Designing a minibinder for a deazaflavin-dependent oxidoreductase

The target is a nitroreductase family deazaflavin-dependent oxidoreductase from a Pseudomonadales bacterium.

Target sequence: MVEAGIAQTTAATTMPVHAMHGTSRLILITQGRYSGRMEAALLTYRRVGNDYLVIATNEKNRAKPDWYLNLKEEPVVQIELSDAGFHARATTPTGADRIRLLPVVSELSDGHGHAIPRDTAAVLLSPIC

Starting binder sequence: QLPLDYYRGFRVVLRDDRNGRLTARLNGTRFTAQRNGDDVKVTSDDARRLVAFAQLAAEVFLQ

Co-folded model of the target and the binder:
């Protein structure tokens, strides 16, 4: 007796990420600015219109995370959500646009369990279709 | 208590929950994950399996 399911893929084992973690997360794939190799980060996000908002929380040494520095050099990135992947263009809003995002940034910062630094970078990931 | 050396096709060679580090191998390629708060950084030379390893790291660190 041969199991035909081996050839079909793992689609039947996918579980909703929201149901497992209670938060919405994406995989952000950026091109390493020194290596040129792809790097992945698992980030909490919020939807803003058709965009995905993530925040670049500082690491222990007060440096920005590598994924943030990578996308500043090459802003076309990949996003993976559950079973869907697509390219996106990253932008870092400033001025009035950044102020408009303050409530959403605050929600993301609360999910990280630490105070919101005033210099926390917000990044909008806009799908390229 | 038995170590799970294979998970999602990866052979886990280091799991350090205190420092938030996971290292595994698949087909001779090394994959590394490092937790930073609620975020996880994943690196490898094999971009095709990077997403699958990131999902494993999420299950290890964020559960």

All structures and binding outcomes here are computed predictions, and none has been tested by experiment.

1. What happens when the binder takes N36D, D39A and V42A together? N36 grazes target N58 and E59, D39 rests against target L43, and V42 packs on target A40 while sharing a backbone hydrogen bond with it. Prediction: The design is a far poorer predicted binder, with no reliable placement on the target. Trimming two contacting side chains and adding a negative charge near E59 could each contribute. The starting sequence remains the working design.

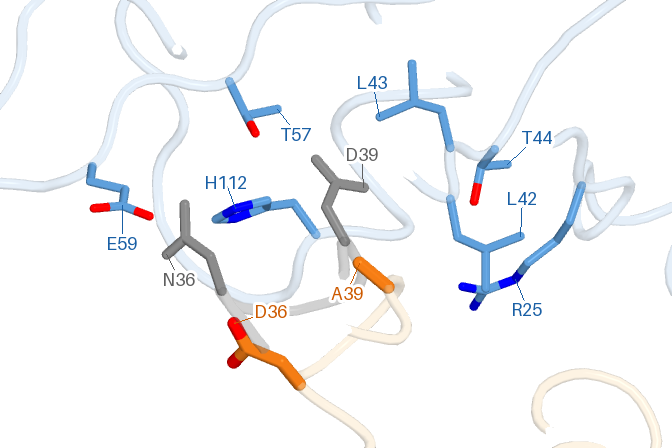
Binder D39A and N36D near target L43, T57 and E59, with old side chains gray, new ones orange and target residues blue. Only one of the repeated predictions is pictured each time, with dashes for its possible hydrogen bonds; the text goes by what most predictions agree on, which may be fewer bonds.

2. How does Q55L fare? Q55, on the binder's helix, makes only glancing contact with target I27 and S82. Prediction: The calculation strongly disfavors it and finds no convincing binding position. Leucine would seem a reasonable neighbor for isoleucine, so the contacts do not explain the result. Q55 stays.

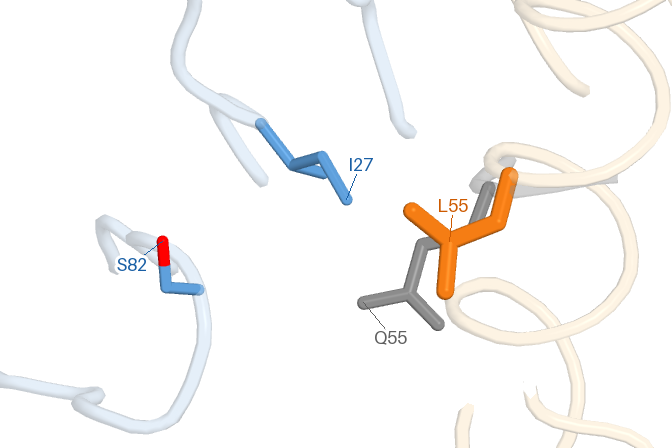
Binder Q55L with target I27 and S82.

3. What does V42E do? V42 lies in the binder's fourth strand, which pairs with a target strand, and its side chain sits against target A40. Prediction: Predicted affinity decreases sharply, and the complex has no well-defined arrangement. Glutamate probably brings a charge to a small nonpolar spot that cannot compensate for it. The substitution is dropped.

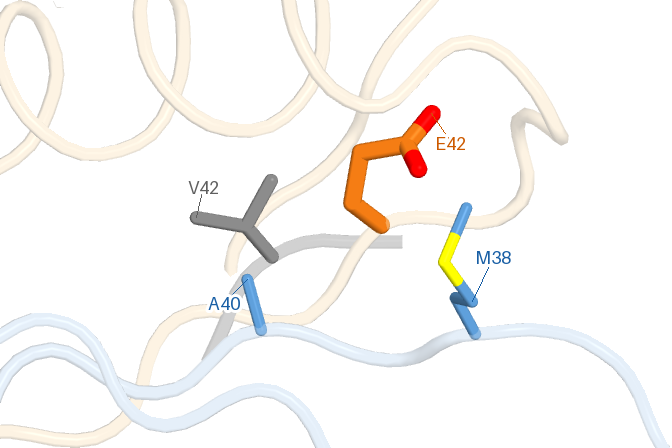
Binder V42E with target M38 and A40.

4. What about V42A on its own? It shortens the same valine, which meets target A40 through both packing and a backbone hydrogen bond. Prediction: This design is also a much poorer predicted binder, and its position is uncertain. Alanine can still form backbone bonds, so the starting interface may depend on the valine's packing or its preference for strands. The working design is unchanged.

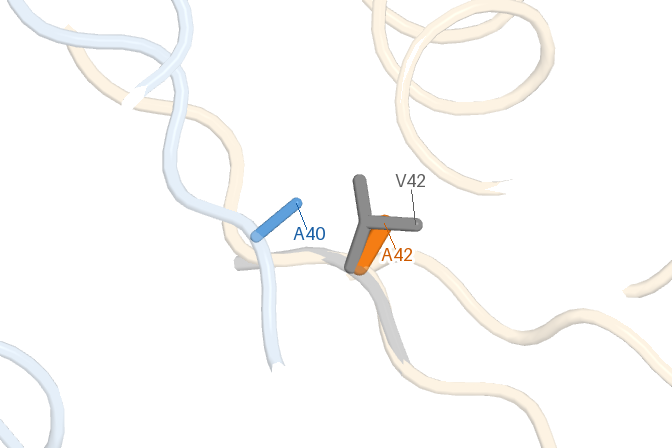
Binder V42A beside target A40.

5. How does D39E affect the design? D39, at the start of the binder's fourth strand, lies against target L43. Prediction: It is disfavored by the calculation, which cannot place the binder with confidence. Glutamate keeps the charge and adds one methylene group, suggesting that side-chain length or shape matters here. D39 is retained.

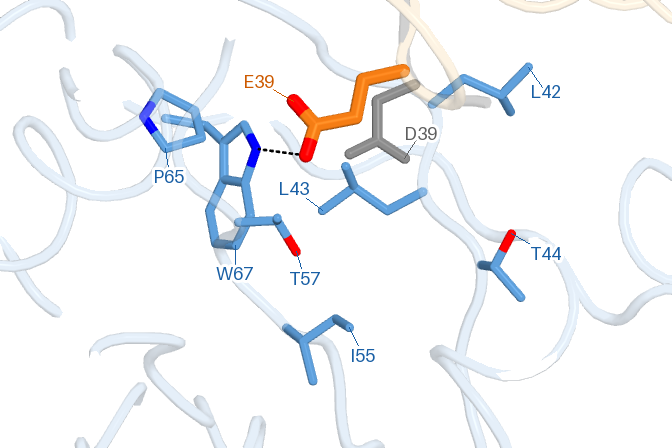
Binder D39E with target L42, L43, T44 and T57.

6. What follows from combining S44D and L62F? Binder S44 is a loop residue with no lasting target contact, while L62, near the end of the helix, packs against target R25 and L42. Prediction: Predicted affinity decreases greatly, and no dependable complex emerges. The added charge might disturb the loop, or the ring might fit poorly in this setting, but their effects cannot be separated. Neither is kept.

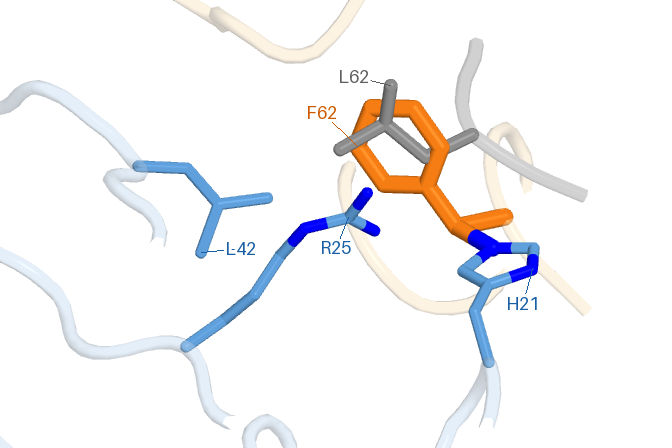
Binder L62F with target H21, R25 and L42.

7. What is the effect of A54M? A54 faces the target from the binder's helix and touches target I27. Prediction: The design is a poorer predicted binder, without a settled position. If alanine already reaches I27, there is probably little room for methionine's long side chain. A54 stays.

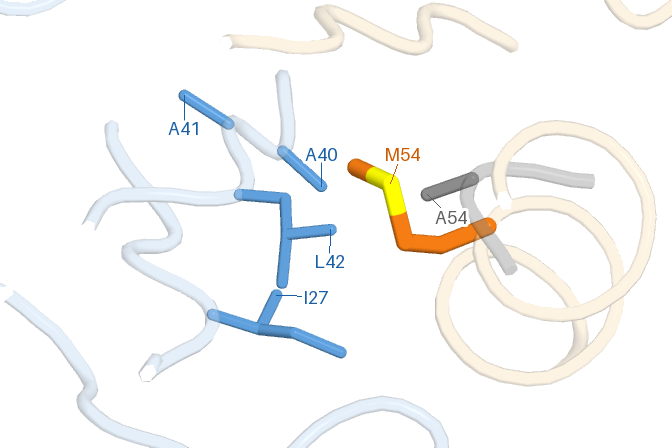
Binder A54M with target I27, A40, A41 and L42.

8. How does K41H compare? K41, in the binder's fourth strand, forms a salt bridge with target D66. Prediction: Predicted affinity increases. H41 gives up the salt bridge and packs against target W67, and a compact ring beside tryptophan may hold the strand more firmly than a flexible lysine does. Binder N36 also gains a hydrogen bond to the backbone of target T57 and packing on E59. Binder D38 forms a salt bridge with target R25, while binder L62 loses contact with target L42. This becomes the working design.

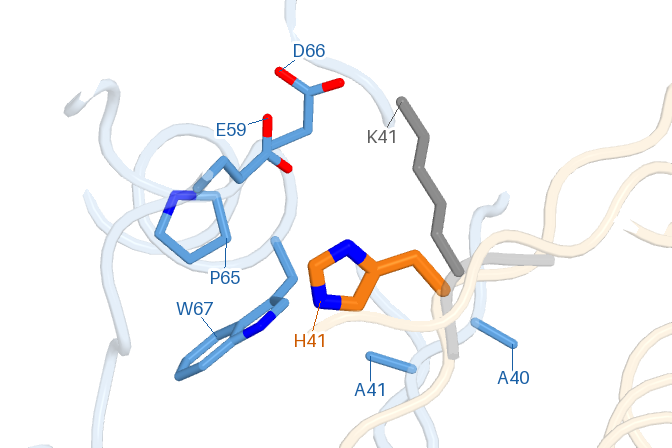
Binder K41H with target E59, P65, D66 and W67.

9. What do L4H and V12I contribute? L4 is in the binder's opening loop and V12 in its first strand, and neither consistently touches the target. Prediction: Predicted affinity is essentially unchanged. The new residues also stay clear of the interface, which probably explains the indifference. They are not carried forward.

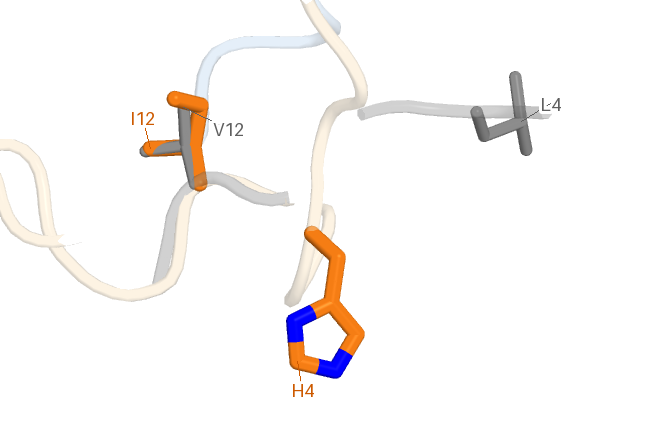
Binder L4H and V12I, with no target residue near enough to draw.

10. How do D45N and L50F fare together? Binder D45, in the loop before the helix, packs against target R37 and forms a salt bridge with it. Binder L50 lies across target M38, E39 and A40. Prediction: The pair is strongly disfavored by the calculation, leaving no trustworthy binding position. Asparagine lacks the charge for the salt bridge, and phenylalanine may crowd the target strand, so either could be responsible. Both are dropped.

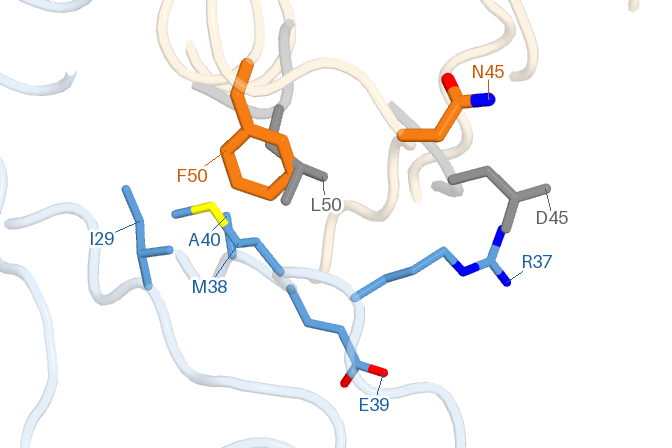
Binder L50F and D45N with target R37, M38, E39 and A40.

11. What happens with Q1P? The binder's first residue touches target A4. Prediction: The design is about as good a predicted binder as the working design. Proline makes no persistent target contact, suggesting that this contact between chain ends matters little. Q1 remains.

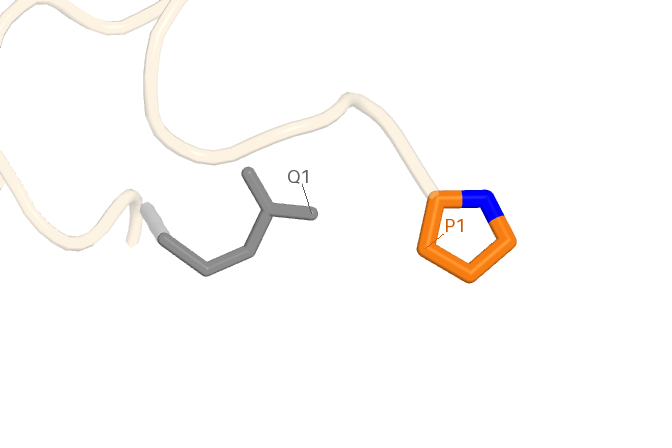
Binder Q1P, with no target residue within drawing range.

12. What about D39S with D45N? Binder D39 packs on target L43, and binder D45 pairs with the positive charge of target R37. Prediction: Predicted affinity decreases steeply, and the binder has no clear placement. Losing the salt bridge is a plausible cause, as in design 10, but D39 is also sensitive to substitution. Both aspartates stay.

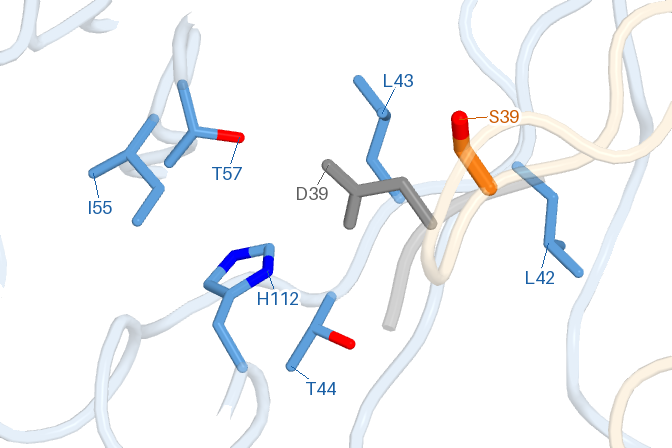
Binder D39S with target L42, L43, T44 and T57.

13. What comes of L26K, V42A and A47S together? L26, in the binder's second strand, has no regular target contact. V42 packs on target A40 and bonds to its backbone, and A47, on the helix, touches target M38. Prediction: The design is a far better predicted binder and becomes the working design. The binder shifts on the target. A42 keeps the backbone bond without the packing, S47 still touches M38, and K26 stays off the interface. Binder A58 now reaches target L42, while binder D38 loses its salt bridge to target R25 and its backbone hydrogen bond to H112, and binder L62 loses one to target H21. A smaller residue at 42 may permit the shift, but V42A was disfavored alone, so any benefit seems to depend on H41 or the accompanying substitutions.

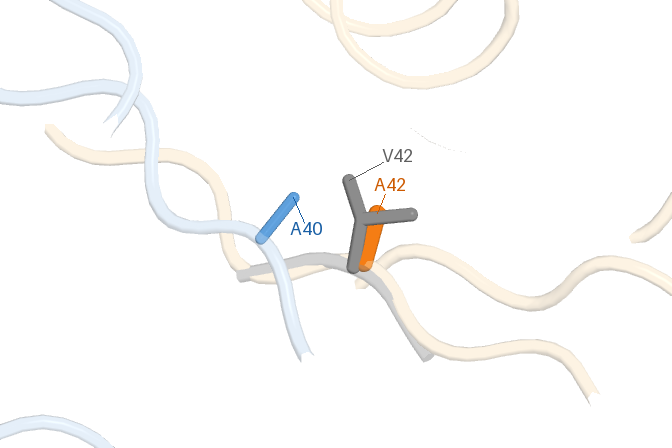
Binder V42A next to target A40.

14. Does V40I make a difference? Binder V40 packs against target L42 and shares a backbone hydrogen bond with it. Prediction: The calculation has no clear preference. I40 keeps the hydrogen bond but loses the packing. Binder V51 gains contact with target E80, and binder L50 loses contact with target M38. Both side chains suit a strand, so preserving the backbone pairing may be what counts. V40 is retained.

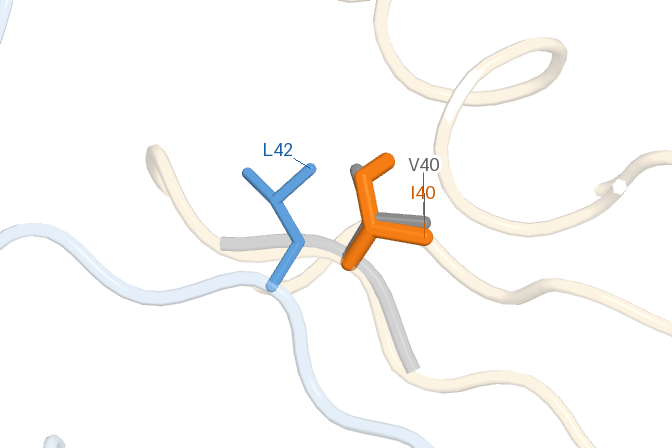
Binder V40I beside target L42.

15. What happens when D39A accompanies A42V, a return to valine? Binder D39 rests on target L43, and binder A42 bonds to the backbone of target A40. Prediction: Predicted affinity decreases greatly. The binder shifts, and A39 only brushes target L42 and L43. V42 packs on A40 again, and binder A54 and L62 regain target I27 and L42, respectively, but binder N36 loses its hydrogen bond to target T57. Added packing apparently cannot offset a loosened hold around positions 36 to 39, although neither substitution is isolated. The working design stands.

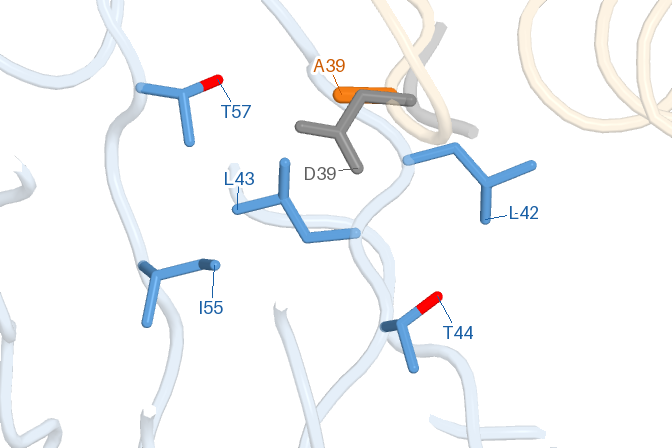
Binder D39A with target L42, L43, T44 and T57.

16. How do Q55L and L62F fare as a pair? In the working design, Q55 packs against target M15, P16 and I27, and L62 against target R25. Prediction: The pair is favored by the calculation and is kept. L55 nestles against target V17 and I27, and F62 lies on target H21. Binder D38 gains a backbone hydrogen bond with target R25, while binder A58 leaves target L42. Both substitutions appeared in disfavored designs earlier, so the shifted helix may now offer leucine a nonpolar patch and phenylalanine a partner ring. Their separate contributions are unknown.

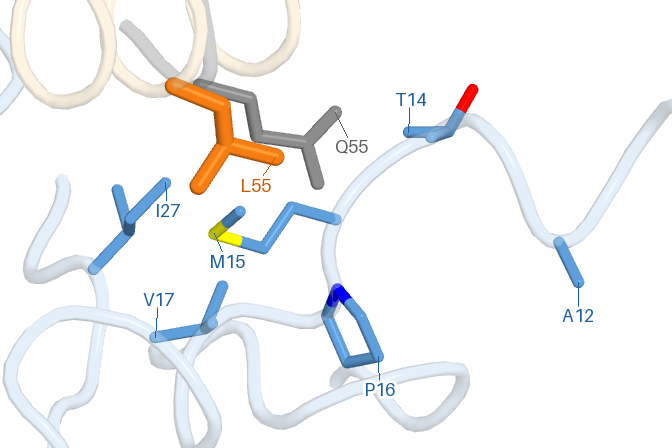
Binder Q55L with target M15, P16, V17 and I27.

Design 16 is the best overall, a far better predicted binder than the start, with a confidently modelled interface. It carries L26K, K41H, V42A, A47S, Q55L and L62F.

Final binder sequence: QLPLDYYRGFRVVLRDDRNGRLTARKNGTRFTAQRNGDDVHATSDDSRRLVAFALLAAEVFFQ

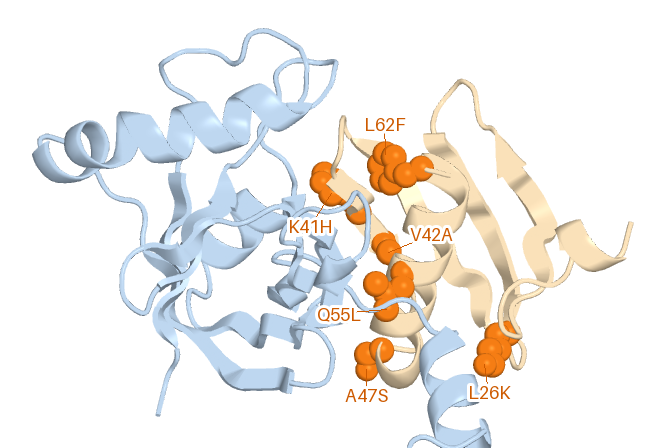
The final complex, with the target pale blue, the binder pale orange and side chains that differ from the start as orange spheres.

What does this target want from a binder? The predictions favor a strand that pairs with the target's backbone, binder 40 with target L42 and binder 42 with target A40. Valine or isoleucine serves at 40, and histidine at 41, against target W67, is preferred to lysine. Alanine at 42 is favored only in company, here with H41, K26 and S47. Polar residues flank the strand: binder N36 bonds to target T57, D38 meets target R25 and H112, D39 rests on target L43, and D45 forms a salt bridge with target R37.

Along the helix, the predictions favor small residues at binder 47 and 54, leucine at 50 across target M38 to A40, and valine at 51 against target I27. With the other favored substitutions in place, leucine at 55 suits target V17 and I27, together with phenylalanine at 62 against target H21.

The calculations argue against glutamate at binder 42, methionine at 54 and replacing D39. D45N and L50F are also suspect, though neither is tested alone. The substitutions tried at binder 1, 4 and 12 make little predicted difference.